Side-chain swaps in an antibody Fv modelled against a TnsA endonuclease N-terminal domain-containing protein

The target was a TnsA endonuclease N-terminal domain-containing protein from Gammaproteobacteria, possibly a single domain of it. The site comprised a largely hydrophobic helical surface and neighbouring strands and loops.

Target sequence: MSGTFKGLTQAQIDRRLKDGRGQGQGSDYKPFIYTRDVSSLGRSHRLPGSKTRRLHHLLSDLELAIFLTLDRSPHVTDIREQFPMRVEDTVRIAEELGLPHGCYKGTPQVLTSDFLVDFEDPQRPSIAIQAKYSTDLQKPEVNER

Starting Fv: VH: QVQLVQSGAEVKKPGASVKVSCKASGYTSTISLVSWVRQAPGQGLEWMGVILSDLFTEYAQKLQGRVTMTTDTSTSTAYMELRSLRSDDTAVYYCARIPSLSDIVWGQGTTVTVSS VL: DIQMTQSPSSLSASVGDRVTITCRASEDIYSILSWYQQKPGKAPKLLIYAADNLKTGVPSRFSGSGSGTDFTLTISSLQPEDFATYYCQQLWGFGTFGQGTKLEIK

The predicted pose of the binder on its target:
């Protein structure tokens, strides 16, 4: 999500969670942000995933490039784009670290990772990936991992 | 304005190894997607493999077992090592960084010559 | 791997001619295809991305078209500086290339 003036109300967040956004895996996964939710962004893409057999919602050309590489890797078993973190956890962690947490009109915003990636080796932990163009200035929300 | 600077030319004997470096300048991202491509004299471009930071790699099937790609995020440098060199490995080796489909950045190339 | 078949392998044409180069993928790559120009001793230069999008700074005489498996690069009015080898590259998977088309100007 960009900027506090374009954030979500608590009712909008609750609605997305009730609809199952951020839940599921493989073909059943629903990202927290769909391409239709962010029509004002630059280039966005919807592409079928060969591993998940579902349509993936990619919000930039960089996300597309990363996705295509992950999707063809034999070591990757699932790719969940726009994966929401729990607001309770991110608020608590921000307080413990003395960092600001994004808010919109008093509502803490849902932080997402661009990808959550699972591997075929069950002992290998999942990896969260935050993608950014090389020309972007560093922004606080890009660094919250 | 990302620029990729590769290590200098190498002359190797059959059976040796070569390790080519590719350093990004003007780049601050913690995630990098780097492809390696080679071109033998008078021949076309040949994809060798791709590495996403230190997370995973994919190699061309014909090079499996002879190639290793790594990154060092602290220095923004990617490496490609090719082992058990043969004369048909003589080529210009390129790294390419793919921040987007519209903005692929190529290194200047590294000539590797394999001769007895 | 996705195979990219490019044709013709070489082509001679005159300044002012319209030139067409084709590239066929072994499976559906949607529109995730790039075209490059390479001159001797230089790294490839991006011309067209995502099948039909002209890279900033590339002359408008270059255009791309196609989707799925069949793609075309067109130069509408050939200039002396356009002699080079042209490559397609699919980025749907591992980034494999066509074998190249050498364009020679008579």
């Amino acid at each position: 999500m960009s900027g506090t003036f374009k954030g979500l109300t608590q009712a909008q967040i609750d609605r997305r969670l009730k609809d199952g956004r951020g839940q599921g895996q493989g073909s059943d996964y629903k990202p927290f942000i769909y391409t239709r939710d962010v029509s004002s962004l630059g280039r966005s893409h919807r592409l079928p995933g060969s591993k998940t057999r579902r349509l993936h919602h990619l919000l930039s050309d960089l996300e597309l490039a990363i996705f295509l590489t992950l999707d063809r890797s034999p070591h990757v078993t699932d790719i969940r784009e726009q994966f929401p973190m729990r607001v309770e956890d991110t608020v608590r962690i921000a307080e413990e670290l003395g960092l600001p947490h994004g808010c919109y009109k008093g509502t803490p915003q849902v932080l997402t990772s661009d990808f959550l990636v699972d591997f075929e080796d069950p002992q290998r932990p999942s990896i969260a990936i935050q993608a950014k163009y090389s020309t972007d200035l560093q922004k606080p929300e890009v660094n919250e991992r | 304005q990302v620029q990729l600077v590769q290590s200098g030319a190498e002359v190797k004997k059959p059976g040796a190894s070569v390790k080519v470096s590719c350093k990004a300048s003007g780049y601050t991202s913690t995630i990098s997607l780097v492809s390696w491509v080679r071109q033998a004299p008078g021949q076309g471009l040949e994809w060798m493999g791709v590495i996403l930071s230190d997370l995973f790699t994919e190699y061309a099937q014909k090079l499996q077992g002879r190639v290793t790609m790594t990154t060092d995020t602290s220095t923004s440098t990617a490496y490609m090592e090719l082992r058990s060199l043969r004369s048909d490995d003589t080529a210009v080796y390129y790294c390419a960084r793919i921040p987007s489909l519209s903005d692929i950045v190529w290194g200047q190339g590294t000539t590797v010559t394999v001769s007895s | 791997d996705i195979q990219m078949t490019q044709s013709p392998s070489s082509l001679s044409a005159s300044v002012g001619d319209r030139v067409t180069i084709t590239c066929r993928a072994s499976e559906d790559i949607y529109s995730i295809l790039s075209w490059y120009q390479q001159k001797p001793g230089k790294a490839p230069k991006l011309l067209i991305y995502a099948a039909d999008n002209l890279k900033t700074g590339v002359p408008s005489r270059f255009s791309g078209s196609g989707s799925g498996t069949d793609f075309t690069l067109t130069i509408s009015s050939l200039q002396p500086e356009d002699f080079a080898t042209y490559y397609c590259q699919q980025l749907w998977g591992f980034g494999t290339f066509g074998q190249g088309t050498k364009l020679e100007i008579k």

Residues were numbered sequentially along each chain, not by an antibody convention. Binding was never measured, and all structures and outcomes were computed predictions.

The first mutant carried light-chain N53R in CDR-L2. The starting Fv, the initial reference, could not be placed reliably on the target, so Asn53 had no assignable contacts. Grafting on the swap left the predicted grip about the same. Placement remained uncertain with the longer, positively charged arginine, and the swap was dropped.

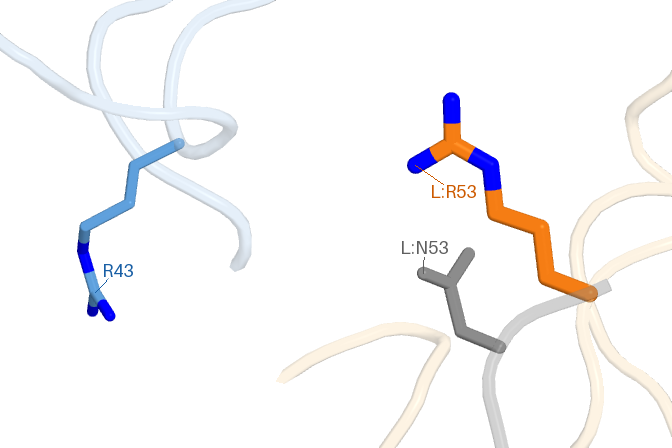
Light-chain N53R is shown with target Arg43, with the old side chain gray, the new one orange and the target residue blue. Each close-up shows one of several predicted models, with close polar atoms joined by dashes; the discussion ignores those that don't recur across predictions.

Heavy-chain F56S replaced a CDR-H2 phenylalanine whose partners were likewise unknown. Scored against the reference, this variant was predicted to bind worse. It too lacked a dependable pose, so no contact explained the cost of trading an aromatic ring for a small polar group.

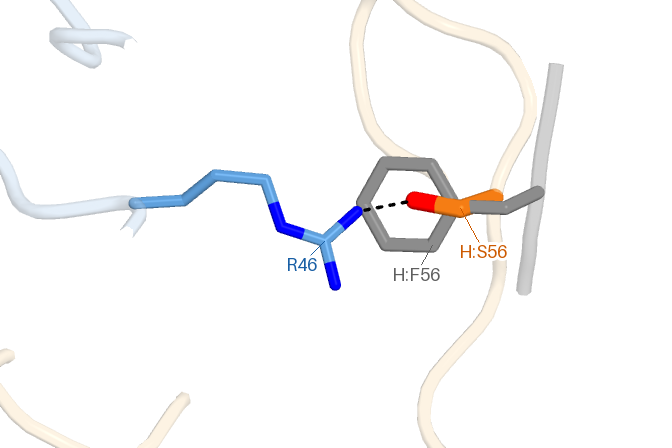
Heavy-chain F56S is shown with target Arg46, the old binder overlaid on the new pose.

Light-chain W92P replaced a CDR-L3 tryptophan, again without defined contacts. Scoring placed its predicted binding far above the reference, and it became the new reference. The Fv now had a definable interface, although Pro92 itself made no consistent target contact. Removing the bulky indole or restricting the loop backbone may have let other residues settle against the target.

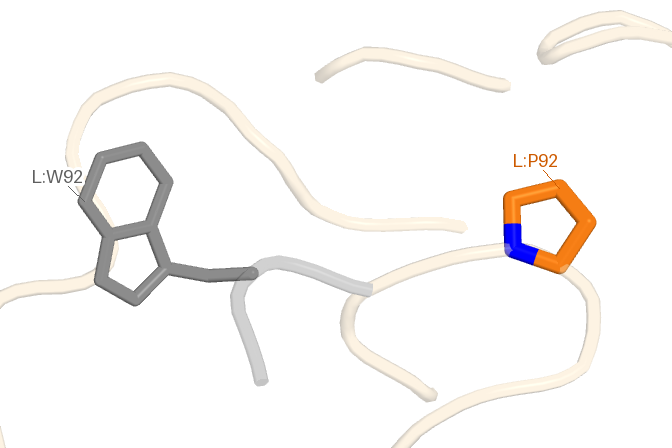
Light-chain W92P is shown with the old binder overlaid on the new pose.

Heavy-chain I98L altered a CDR-H3 isoleucine that grazed target Leu62 and Ala65. The swap loosened the modelled grip. Leu98 found no stable partner, and the pose shifted, separating heavy-chain Ser100 from target Asp61 and heavy-chain Leu101 from target Leu68. Since the two side chains are isomers, isoleucine's branching near the backbone may have supported the loop's shape.

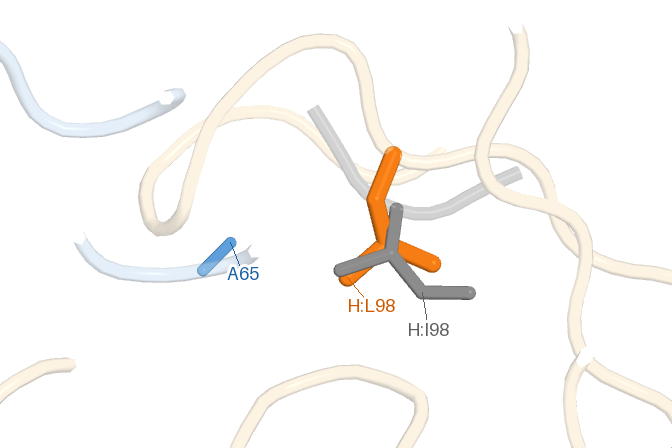
Heavy-chain I98L is shown with target Ala65.

Heavy-chain F56E replaced a ring that now lay against target Leu70, Ser73, Val76 and Phe119. This variant's predicted binding was judged far worse. In a shifted pose, Glu56 formed a salt bridge with target Arg124 but kept only Phe119 of the old partners. The charge pair probably could not repay the lost packing and the cost of bringing a carboxylate into a mostly nonpolar patch.

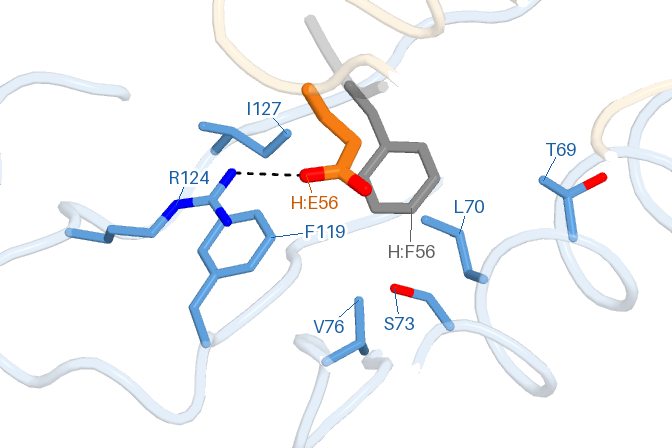
Heavy-chain F56E is shown with target residues including Leu70, Ser73, Val76, Phe119 and Arg124.

The next mutant combined heavy-chain L52V, E58K and S100A. In CDR-H2, Leu52 had touched target Ile66 and Ile129, and Glu58 had hydrogen-bonded to target Ser73, while Ser100 in CDR-H3 had met target Asp61. The prediction placed the combination below the reference. As the pose moved, Val52 kept only Ile129, Lys58 lost the hydrogen bond and merely brushed target Thr69, and Ala100 made no lasting contact. Each swap gave something up, so none could be blamed alone.

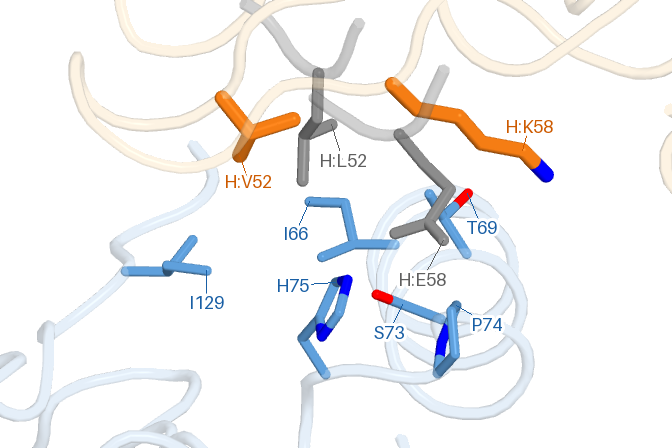
Heavy-chain E58K and L52V are shown with target residues including Ile66, Thr69, Ser73 and Ile129.

Heavy-chain T30F enlarged a CDR-H1 threonine that just reached target Gln130. Grafting it onto the reference weakened the predicted grip. Phe30 found no regular partner, and the pose changed, pulling heavy-chain Phe56 off target Phe119. The added ring apparently disturbed existing packing without supplying its own.

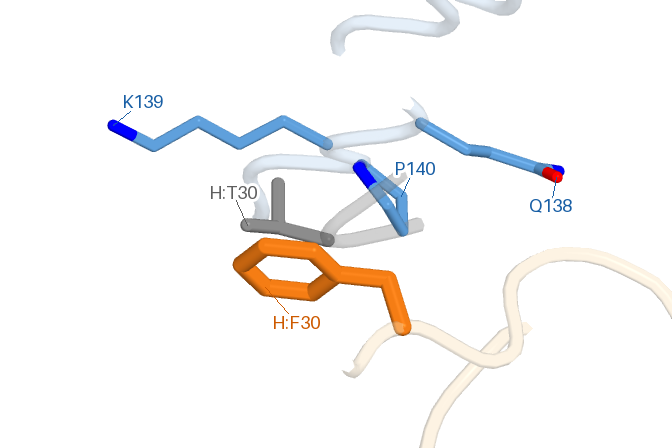
Heavy-chain T30F is shown with target Gln138, Lys139 and Pro140, the old binder overlaid on the new pose.

Heavy-chain I31F, L55F and L101M came together, one in each heavy-chain CDR. Ile31 had rested on target Ile129 and Ala131, Leu55 on target Ile129 and Val142, and Leu101 on target Leu64 and Leu68. The variant was predicted to bind far worse. The Fv shifted, bringing Phe31 to target Ile66 and Met101 to target Asp61, while Phe55 met target Ile127 and Ile129 and made a backbone hydrogen bond to Arg124. The bulkier or longer side chains may together have fitted less well, despite remaining hydrophobic.

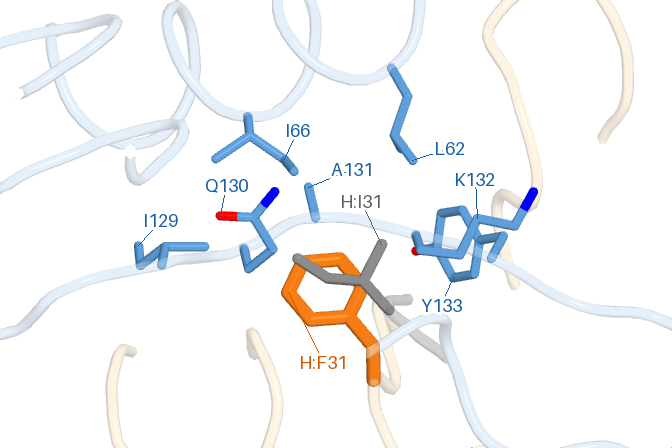
Heavy-chain I31F is shown with target residues including Ile66, Ile129 and Ala131.

Light-chain L91Y replaced a CDR-L3 leucine lying against target Leu68. Its computed binding fell below that of the reference. Tyr91 still touched Leu68, but heavy-chain Leu101 no longer did, and heavy-chain Ser100 left target Asp61. The rigid ring may have crowded CDR-H3, outweighing contacts gained elsewhere.

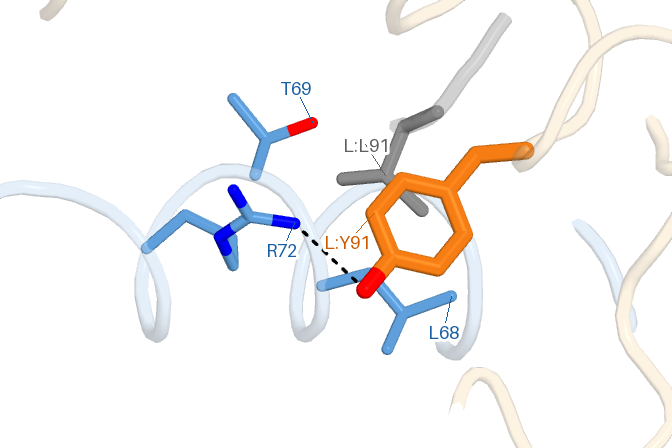
Light-chain L91Y is shown with target Leu68, Thr69 and Arg72.

Heavy-chain S29R changed a CDR-H1 serine in faint contact with target Leu62 and Tyr133. Adding it left the expected grip essentially unchanged, and the reference stood. Arg29 only skimmed target Gln138, Lys139 and Pro140, suggesting a peripheral position with room for a long, charged side chain but little use for one.

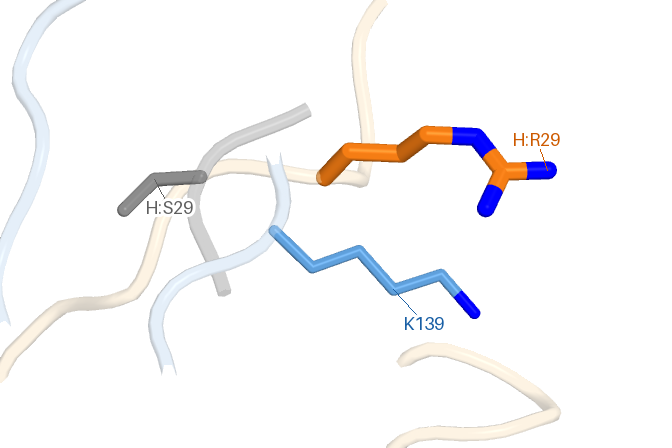
Heavy-chain S29R is shown with target Lys139, the old binder overlaid on the new pose.

Another mutant joined heavy-chain T30V, L55Y and F56M. Thr30 had grazed target Gln130, Leu55 had touched target Ile129 and Val142, and Phe56 had covered the patch around target Phe119. Predicted binding was judged worse. In an altered pose, Val30 brushed target Lys132, and Tyr55 met target Ile127 and Ile129 with a backbone hydrogen bond to Arg124. Met56 reached target Thr69, Leu70 and Ser73 but not Val76 or Phe119. That fitted a preference for phenylalanine at position 56, although the swaps were not separated.

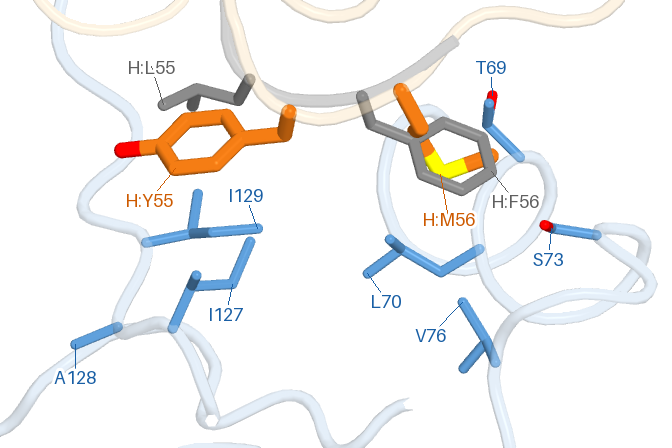
Heavy-chain F56M and L55Y are shown with target residues including Thr69, Leu70, Ser73, Ile127 and Ile129.

Heavy-chain L33P and D103N were combined with light-chain E27Y. Leu33 in CDR-H1 had rested on target Ala65, whereas Asp103 in CDR-H3 and Glu27 in CDR-L1 had no persistent partners. Scoring put predicted binding above the reference, and all three swaps were carried forward. The pose shifted, with Pro33 against target Ile66 and Tyr27 both packing against and hydrogen-bonding to target Arg72, while Asn103 remained unengaged. Heavy-chain Leu55 moved from target Ile129 to Ile127 and gained a backbone hydrogen bond to Arg124. Compact proline plausibly suited the nonpolar helix, and tyrosine the flat, polar end of arginine, but no swap could be credited alone.

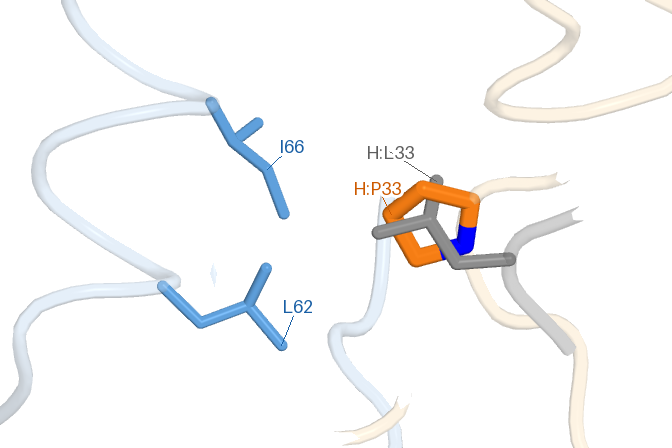
Heavy-chain L33P is shown with target Leu62 and Ile66, the old binder overlaid on the new pose.

Light-chain L91M replaced a leucine that now only grazed target Ala65. Grafting it onto the reference improved the predicted grip, and it was kept. Met91 touched Ala65 just as lightly, but heavy-chain Phe56 gained contact with target Ile129. The benefit was probably indirect, with flexible methionine allowing an adjustment that tyrosine, in the earlier background, had not.

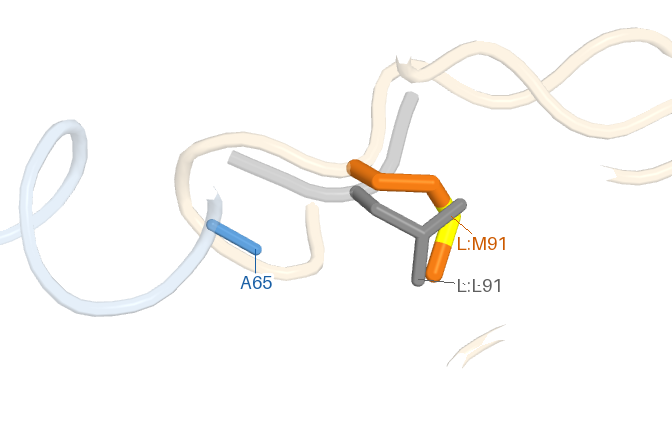
Light-chain L91M is shown with target Ala65.

Heavy-chain S32N altered a CDR-H1 serine with no consistent target partner. The variant's modelled binding was judged about equivalent, and serine stayed. Asn32 brushed target Ala131 and Lys132, and light-chain Ile32 picked up target Leu68, gains apparently too marginal to matter.

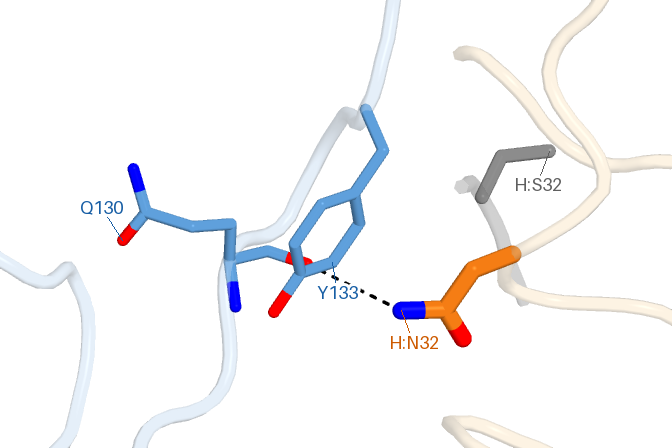
Heavy-chain S32N is shown with target Gln130 and Tyr133.

Heavy-chain L55I changed the leucine that lay on target Ile127 and made a backbone hydrogen bond to target Arg124. Scoring placed its predicted binding far below the reference. Ile55 lost both interactions and instead met target Ile129, which heavy-chain Phe56 no longer touched. Branching nearer the backbone may have upset the seating of both CDR-H2 residues.

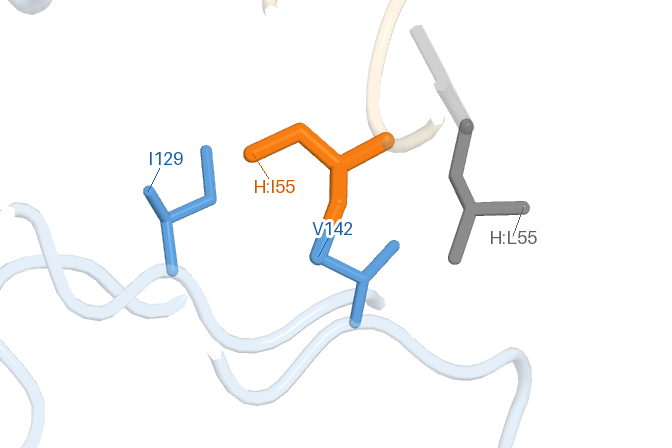
Heavy-chain L55I is shown with target Ile129 and Val142, the old binder overlaid on the new pose.

The best design therefore carried heavy-chain L33P and D103N with light-chain E27Y, L91M and W92P. It was predicted to bind far better than the starting Fv, with moderate confidence in the modelled interface.

Final Fv: VH: QVQLVQSGAEVKKPGASVKVSCKASGYTSTISPVSWVRQAPGQGLEWMGVILSDLFTEYAQKLQGRVTMTTDTSTSTAYMELRSLRSDDTAVYYCARIPSLSNIVWGQGTTVTVSS VL: DIQMTQSPSSLSASVGDRVTITCRASYDIYSILSWYQQKPGKAPKLLIYAADNLKTGVPSRFSGSGSGTDFTLTISSLQPEDFATYYCQQMPGFGTFGQGTKLEIK

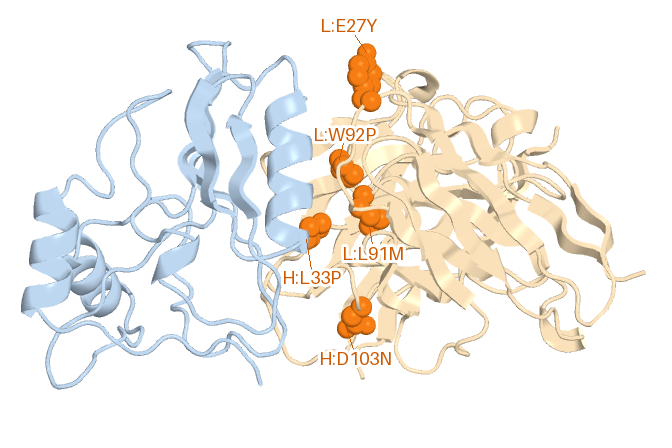
The final complex is shown with the target pale blue, the binder pale orange and side chains differing from the start as orange spheres.

Overall, the predictions favored closely fitted hydrophobic side chains supported by hydrogen bonds. In the heavy chain, these were aromatic Phe56 against target Leu70, Phe119, Ile127 and Ile129, leucines at 52 and 55 on the same isoleucines, and Glu58 bonded to target Ser73. Heavy-chain Pro33 and Leu101 joined light-chain Tyr30, Ile32 and Phe94 along the target helix. Light-chain Pro92 ultimately lay against target Leu68 and Arg72, light-chain Asp28 and Gly93 made backbone hydrogen bonds to target Arg72 and Thr69 respectively, and flexible methionine was preferred at light-chain 91.

The predictions disfavored small polar or acidic residues at heavy-chain 56, aromatic rings at heavy-chain 30 and light-chain 91, tryptophan at light-chain 92, and even leucine–isoleucine exchanges at heavy-chain 55 and 98. A new salt bridge or hydrogen bond to target Arg124 was not enough by itself, since each also appeared in mutants predicted to bind worse.